# Side-chain swaps in a minibinder against a CENP-V/GFA protein

A loop tryptophan was the landmark of this site on a CENP-V/GFA domain-containing protein from Pseudomonadota, with side chains from two helices of a 69-residue minibinder gathered around it. Nothing here was measured: every structure and every effect on binding was predicted.

Target: MAMQPYKGSCHCGAIQFSFEAEPFIHGIRCNCSFCAKRGTMMHLVPGAKFDIKAQEGSLGQYQWGAKTAKHYFCRNCGVTTFSEASKWPGQYIVNLGCVDGVDTFALETKVFDGKNLL

Starting binder: SNLFPNLPPKIRADFEEHAEKFRDIIRDARRNGQTINEAFKNDPEAKAFAEEQDDEFIMLWYLWLEEQQ

Predicted complex (target, then binder):
């Protein structure tokens, strides 16, 4: 399937982002303590055209444990937006719930058992 | 793979490098019907490697490995 443009945002619009990807068939859910509390369906996306436009001060960041992955969220509305693995700067894992035109209830779920595997 | 149809080349190279390093453990786990993660927890070097990675990397790598069977 061909690459297409996507746009996404948090709920209030303070954080907006765009990228190109093939249409999504699957989304990833992880059941570790952090992911369970966020409730997100995730997917890695190509970073070459990933663009972030955020209002000043709106892009919050969280890191936990000994891991260095950066987890971004909107400081205004609280919505989780995307994450960046420290090993690959400029490559993002997006909350598919923030992506326009993606119906996470229609996607097939790939489950990662992070509760037992992390 | 179906989950990663357009895996960026650098990520694929990293995934393949680590898979080659632990090739024998991965092969034996697949033959025994054991998950890769279970096998890694039972091998001190593989366990230490997994514990040093950020959670996003290790999650994506384990998912990718499961699809390479």
């Amino acid at each position: 399937m061909a690459m297409q443009p996507y746009k996404g945002s948090c709920h209030c619009g303070a954080i907006q982002f765009s990228f190109e990807a093939e249409p999504f068939i699957h989304g990833i859910r992880c059941n570790c303590s952090f992911c369970a509390k966020r409730g997100t369906m995730m997917h890695l996306v190509p970073g070459a055209k990933f663009d972030i436009k955020a209002q000043e001060g709106s892009l919050g960041q969280y890191q936990w444990g000994a891991k260095t992955a950066k987890h971004y969220f909107c400081r205004n509305c609280g919505v989780t937006t995307f994450s960046e693995a420290s090993k690959w700067p400029g490559q993002y894992i997006v909350n598919l719930g923030c992506v326009d035109g993606v119906d996470t209830f229609a996607l097939e779920t790939k489950v990662f058992d992070g509760k037992n595997l992390l | 793979s179906n989950l990663f149809p357009n895996l960026p080349p650098k990520i694929r190279a990293d995934f393949e490098e680590h898979a080659e390093k632990f090739r024998d453990i991965i092969r034996d786990a697949r033959r025994n019907g054991q998950t890769i993660n279970e096998a890694f927890k039972n091998d001190p070097e593989a366990k230490a490697f997994a514990e040093e990675q950020d959670d996003e990397f290790i999650m994506l790598w384990y998912l990718w490995l499961e699809e390479q069977q």

A script chose the swaps, and each mutant was built on and compared with the template, meaning the best binder so far.

## Leu7Arg/Pro8Ala/Asp54Ala/Leu63Val

Predicted affinity fell sharply, and no reliable complex emerged. In the template, Asp54 hydrogen-bonded to target Ser86, and Leu63 rested against target Ile28 and Phe112. Alanine lacks that bonding group and valine has less reach, although no single swap could be blamed.

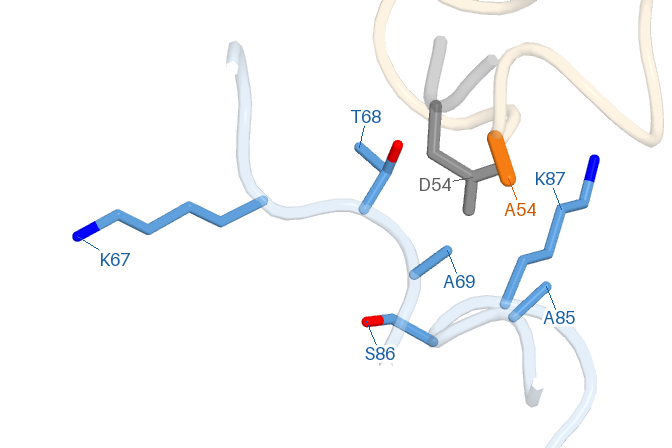
Asp54Ala, with the old side chain gray, the new one orange, and target residues including Ala85 and Ser86 blue. These views use one predicted model apiece and draw its polar contacts as dashes; only those that persist from model to model count as bonds in the text.

## Leu3Arg/Ile11Leu/Ile58Gln/Glu67Met

The modelled interface became far weaker, leaving the binder's placement uncertain. Leu3 had lain against target His26, Ile28, His43 and Lys110, while Glu67 paired with that lysine. Adding a positive charge there while removing a negative one may have contributed.

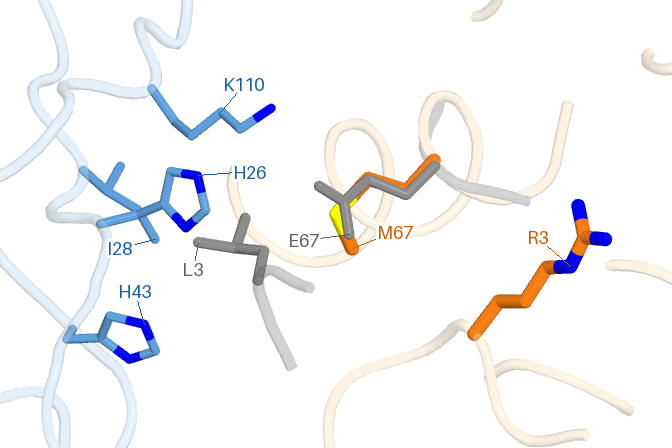
Leu3Arg/Glu67Met overlaid on the template pose, beside target His26, Ile28, His43 and Lys110.

## Ile11Val/Asp55Ser/Phe57Asp/Tyr62Asp

This mutant was predicted to bind much more weakly, with no trustworthy pose. Binder Phe57 had covered target Lys87 and the landmark Trp88, and Tyr62 had met target Phe112. Aspartate is costly to bury and probably replaced those rings poorly.

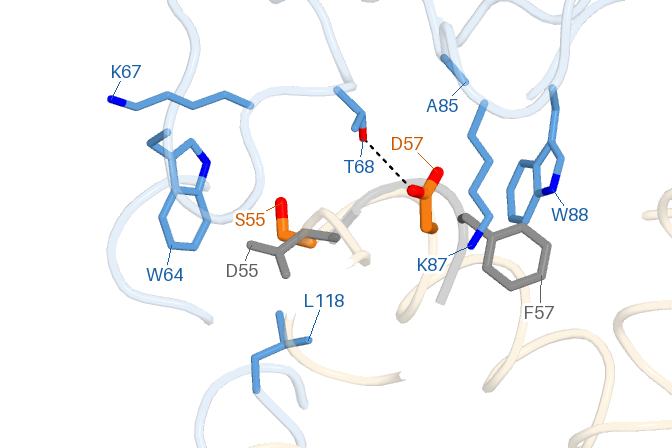
Asp55Ser/Phe57Asp near target Trp64, Lys67, Lys87 and Trp88.

## Phe15His/Phe57Leu/Ile58His/Glu67Thr

These swaps strongly disfavored predicted binding, and the docking was unresolved. Both phenylalanines touching target Trp88 were replaced, along with the glutamate facing target Lys110, so lost packing and lost charge pairing were both plausible causes.

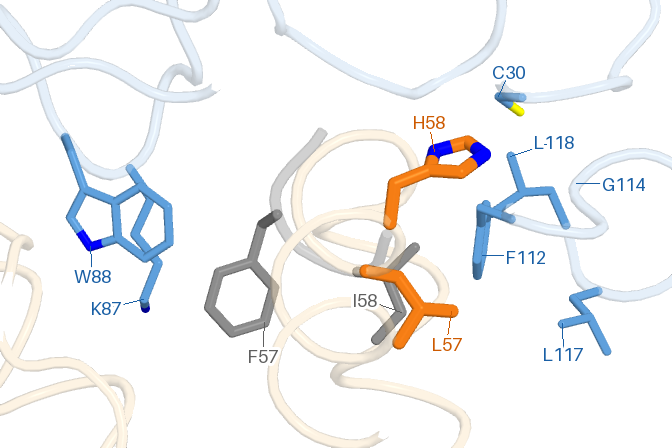
Ile58His/Phe57Leu overlaid on the template pose, near target Lys87, Trp88 and Leu118.

## Glu51Val/Asp54Glu/Glu56Gln/Met59Gln

The binder showed a loss in predicted affinity. Glu54 preserved hydrogen bonding to target Ser86, but Gln56 lost target Ala69 and Ala85, and Gln59 lost target Met42. Thinner packing along the binder's fourth helix may have outweighed gains elsewhere.

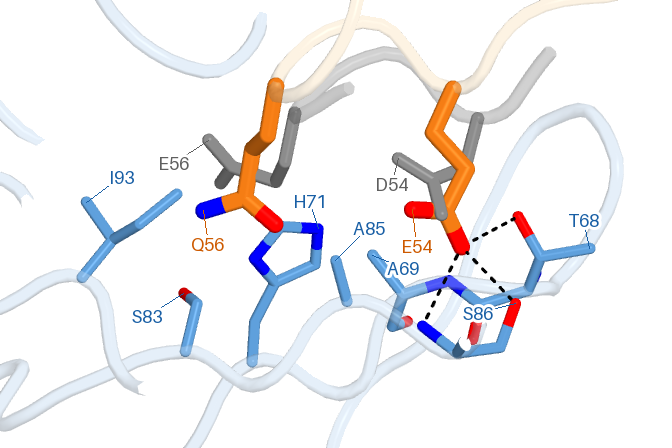
Asp54Glu/Glu56Gln among target Ala69, His71, Ala85 and Ser86.

## Phe15Tyr

Computed affinity dropped steeply. Tyrosine still leaned on target Trp88, but binder Asp14 lost its hydrogen bond to that tryptophan and Ile11 came away from target Leu44. One added hydroxyl apparently disturbed the fit of the first helix.

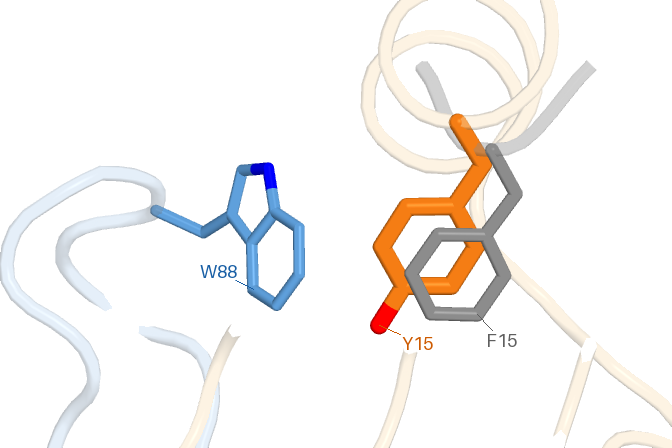
Phe15Tyr beside target Trp88.

## Phe4Trp

The predicted interface became neither stronger nor weaker. Phe4 had packed against target Leu44, whereas tryptophan only grazed target His26, Ile28 and His43. Binder Leu3 lost its backbone bond to His43, perhaps offset by new contacts from Asn6 to target Ala21, Glu22 and Pro46. The swap was not kept.

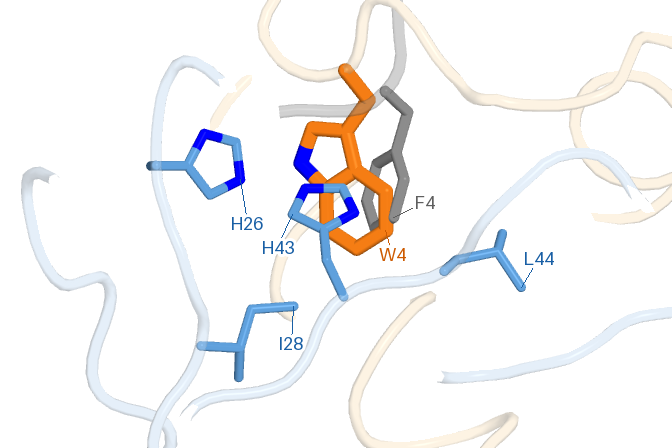
Phe4Trp near target His26, Ile28, His43 and Leu44.

## Lys41Arg

Mutant and template were predicted to bind about equally, so lysine stayed. Its hydrogen bond to the backbone of target Asn116 gave way to a glancing arginine contact, suggesting that the bond was worth little.

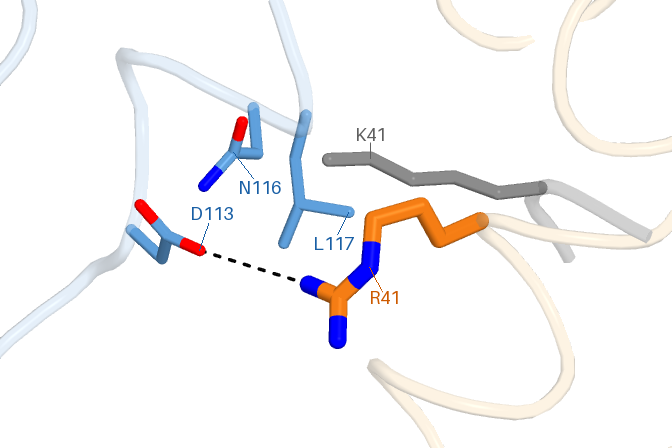
Lys41Arg near target Asn116 and Leu117, with the template overlaid on the new pose.

## Lys41Met

This swap had a roughly neutral influence on predicted binding and was also left behind. Methionine made no lasting target contact, so neither the charge nor the bond to target Asn116 seemed necessary.

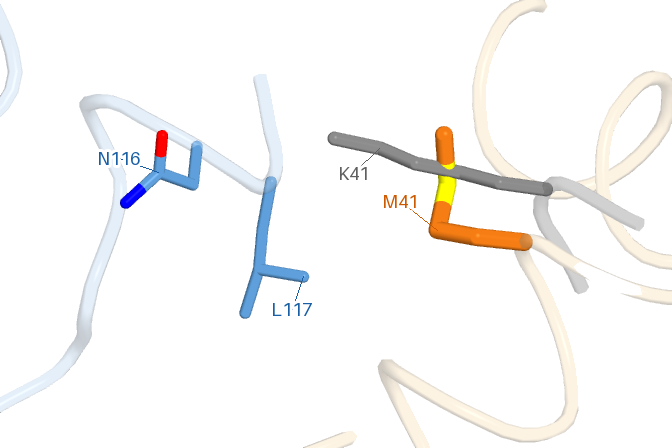
Lys41Met beside target Asn116 and Leu117.

## Phe15Asn/His18Val/Asn37Asp/Leu63Ile

The binder suffered a large loss in computed affinity and could not be placed reliably. Asn15 removed a ring from beside target Trp88, Asp37 altered a hydrogen-bond partner of target Leu117, and Ile63 changed the shape facing target Ile28 and Phe112. Their effects could not be separated.

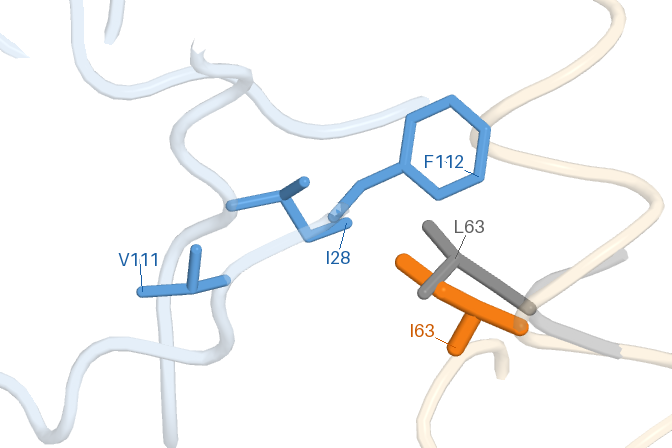
Leu63Ile near target Ile28, Val111 and Phe112.

## Asp55Glu

Predicted affinity went up. Aspartate had formed a salt bridge with target Lys67. Glutamate traded it for hydrogen bonds to target Trp64 and His71 while still packing against Lys67 and Leu118. The extra methylene probably brought the carboxylate within reach of both ring nitrogens. This mutant became the template.

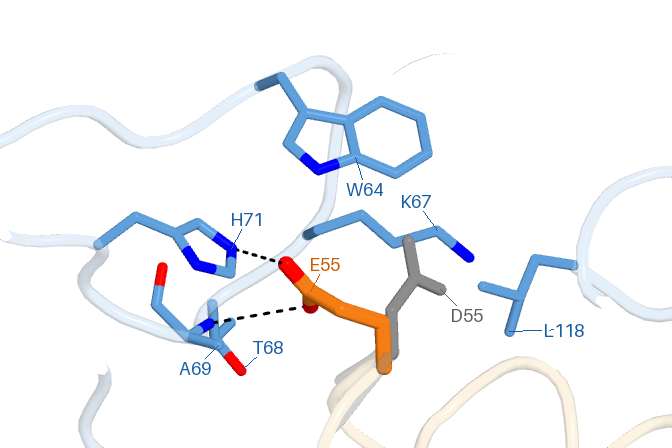
Asp55Glu among target Trp64, Lys67, His71 and Leu118.

## Asn6Phe/Leu7Trp/Phe15Val/Asp54Ser

The computed interface weakened greatly. Phe6 picked up target Pro23, Phe24 and His43, but Val15 no longer reached target Trp88, and Ser54 lost the hydrogen bonds to target Ser86. Extra loop packing apparently could not make up the difference.

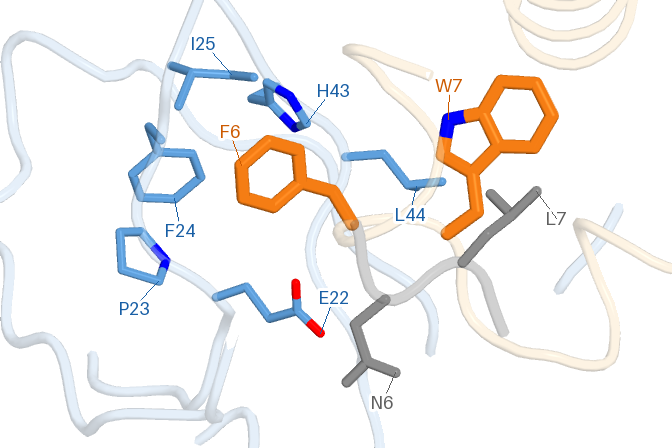
Asn6Phe/Leu7Trp near target Glu22, Phe24, His43 and Leu44, with the template overlaid on the new pose.

## Phe15Tyr on the Glu55 template

This mutant was predicted to bind far more weakly than the template. Tyrosine now held no stable target contact, and binder Asp14 let go of target Lys87 and Trp88. Two backgrounds thus suggested that this position could not accommodate the hydroxyl.

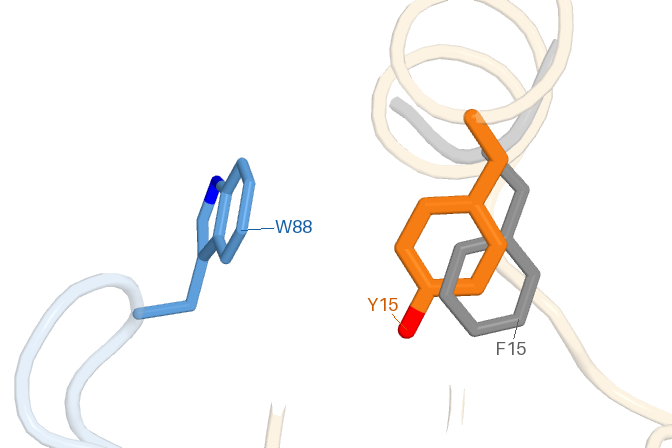
Phe15Tyr with target Trp88.

## Lys10Glu/Arg30Lys/Lys41Ala/Ala50Arg

Together, these swaps favored predicted binding. Two previously unengaged positions gained hydrogen bonds, Glu10 to target Gln91 and Arg50 to the backbone of target Leu117. Ala41 gave up packing on that leucine, Lys30 stayed off the interface, and binder Asp14 gained a salt bridge with target Lys87. The new polar contacts plausibly helped, though none was tested alone. All four swaps entered the template.

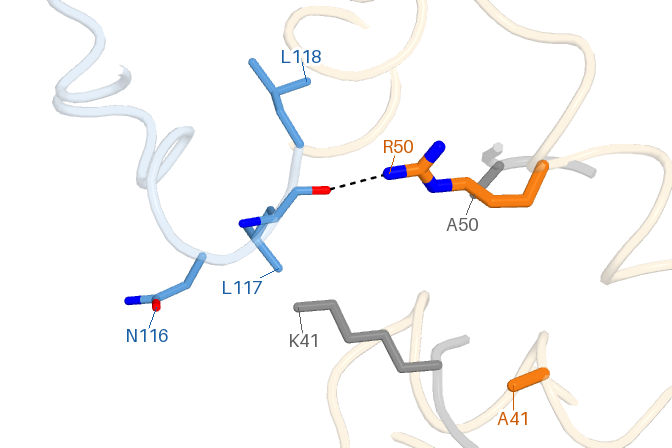
Ala50Arg/Lys41Ala near target Asn116, Leu117 and Leu118.

## Asn6Tyr/Pro8Trp/Glu10Thr/Gln53Tyr

The binder lost much of its predicted affinity. Tyr6 dropped the hydrogen bond to the backbone of target Glu22, Trp8 left target Leu44 and Gln91, and Thr10 only brushed Gln91. Tyr53 gained packing on target Lys87, seemingly too little to compensate.

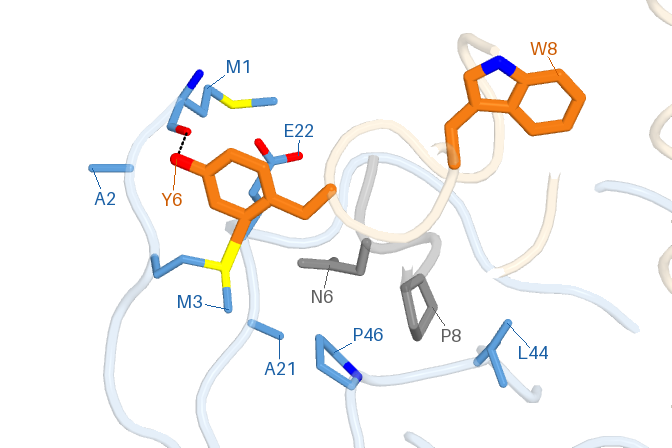
Asn6Tyr/Pro8Trp near target Met3, Glu22, Leu44 and Pro46.

## Leu3Ala

Expected affinity went far down. Leucine had packed against target His26 and Lys110, which alanine scarcely reached. The backbone bond to target His43 also disappeared, but Phe4Trp had lost that without penalty, making the missing side-chain packing the likelier cause.

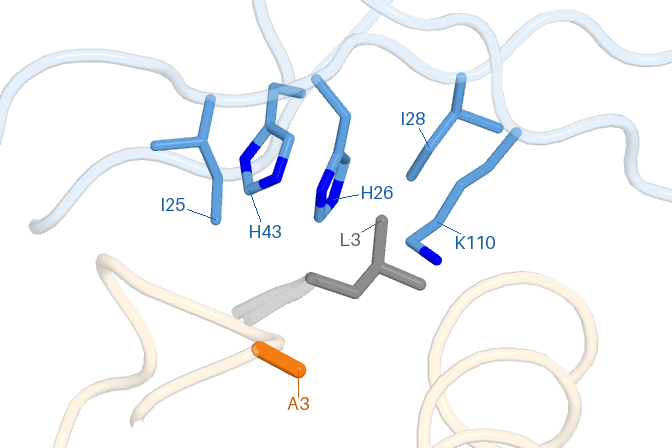
Leu3Ala among target His26, Ile28, His43 and Lys110.

## Gln53Phe

The modelled interface became weaker. Phenylalanine packed against target Lys87, which glutamine had only skimmed, so the local contacts did not explain the result. Binder Phe4, Pro8 and Thr35 each lost packing, possibly reflecting a wider adjustment.

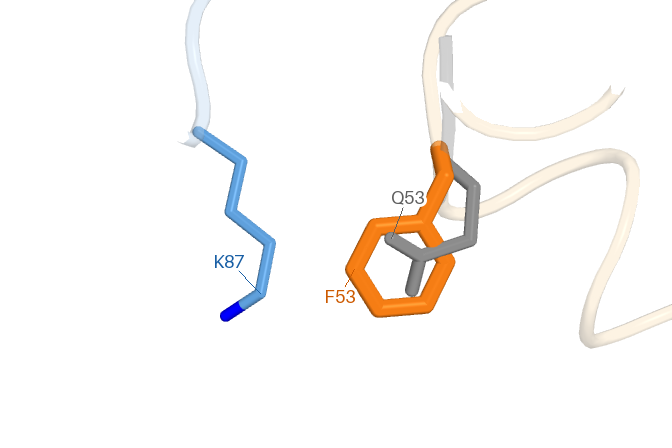
Gln53Phe beside target Lys87.

## Thr35Trp

This mutant was computed to bind much less tightly. Threonine had rested on target Leu117, but tryptophan found no steady partner, and binder Asn37 lost its bond to that leucine's backbone. The bulky ring may have distorted the binder loop.

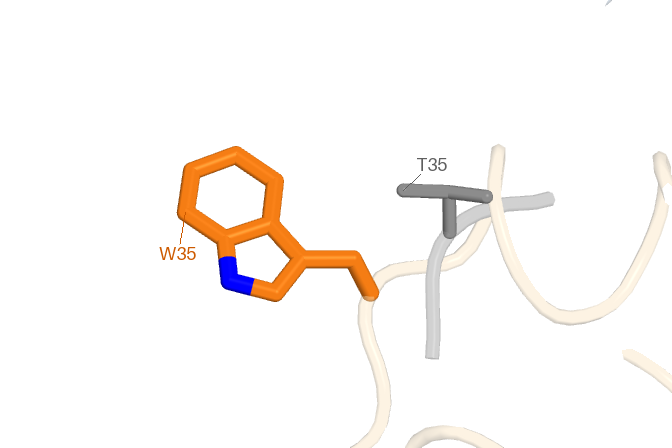
Thr35Trp, with the template overlaid on the new pose and no target residue close enough to draw.

## Leu3Phe/Asp14Lys/Phe15Val/Ile58Gly

These swaps heavily disfavored modelled binding, and the pose shifted. Phe3 still touched target His26, but Lys14 and Val15 abandoned target Trp88, and Gly58 lost target Leu118. Lys14 may also have repelled target Lys87, while glycine could have loosened the fourth helix.

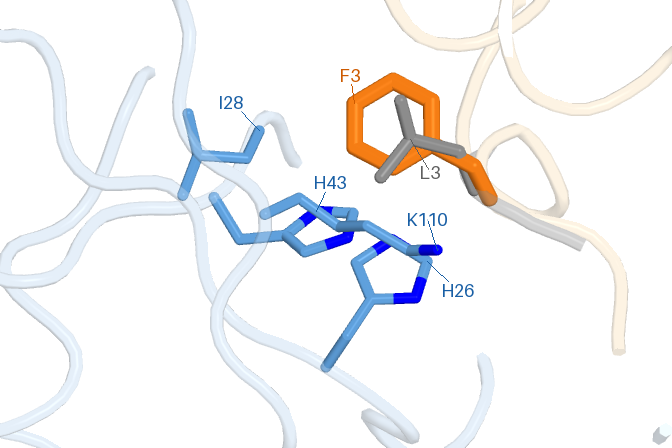
Leu3Phe near target His26, Ile28, His43 and Lys110.

## The final binder and what the target wanted

The best design carried Lys10Glu/Arg30Lys/Lys41Ala/Ala50Arg/Asp55Glu. It was predicted to bind far better than the start, with a confidently modelled interface.

Final binder: SNLFPNLPPEIRADFEEHAEKFRDIIRDAKRNGQTINEAFANDPEAKAFREEQDEEFIMLWYLWLEEQQ

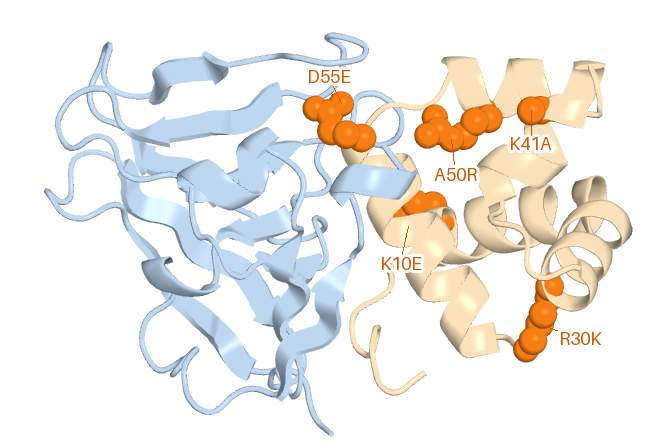
The final complex, with the target pale blue, the binder pale orange and the changed side chains as orange spheres.

The predictions favored closely fitted nonpolar side chains, most clearly binder Phe15 against target Trp88 and Leu3 against target His26 and Lys110. Binder Phe57, Met59, Leu60, Tyr62 and Leu63 covered the target surface from Trp88 to Phe112, though none was tested singly.

Around that core, they favored polar groups with suitable reach, especially Glu55 toward target Trp64 and His71. The favored design also kept Asp14 at target Lys87 and Trp88, Asp54 at target Ser86 and a compact Thr35 beside target Leu117. Glu10 and Arg50 were supported only as part of a group, and binder position 41 was tolerant.

The predictions argued against a hydroxyl on binder Phe15, trimming Leu3 to alanine, and large rings at binder positions 35 and 53, even where a ring made a new contact.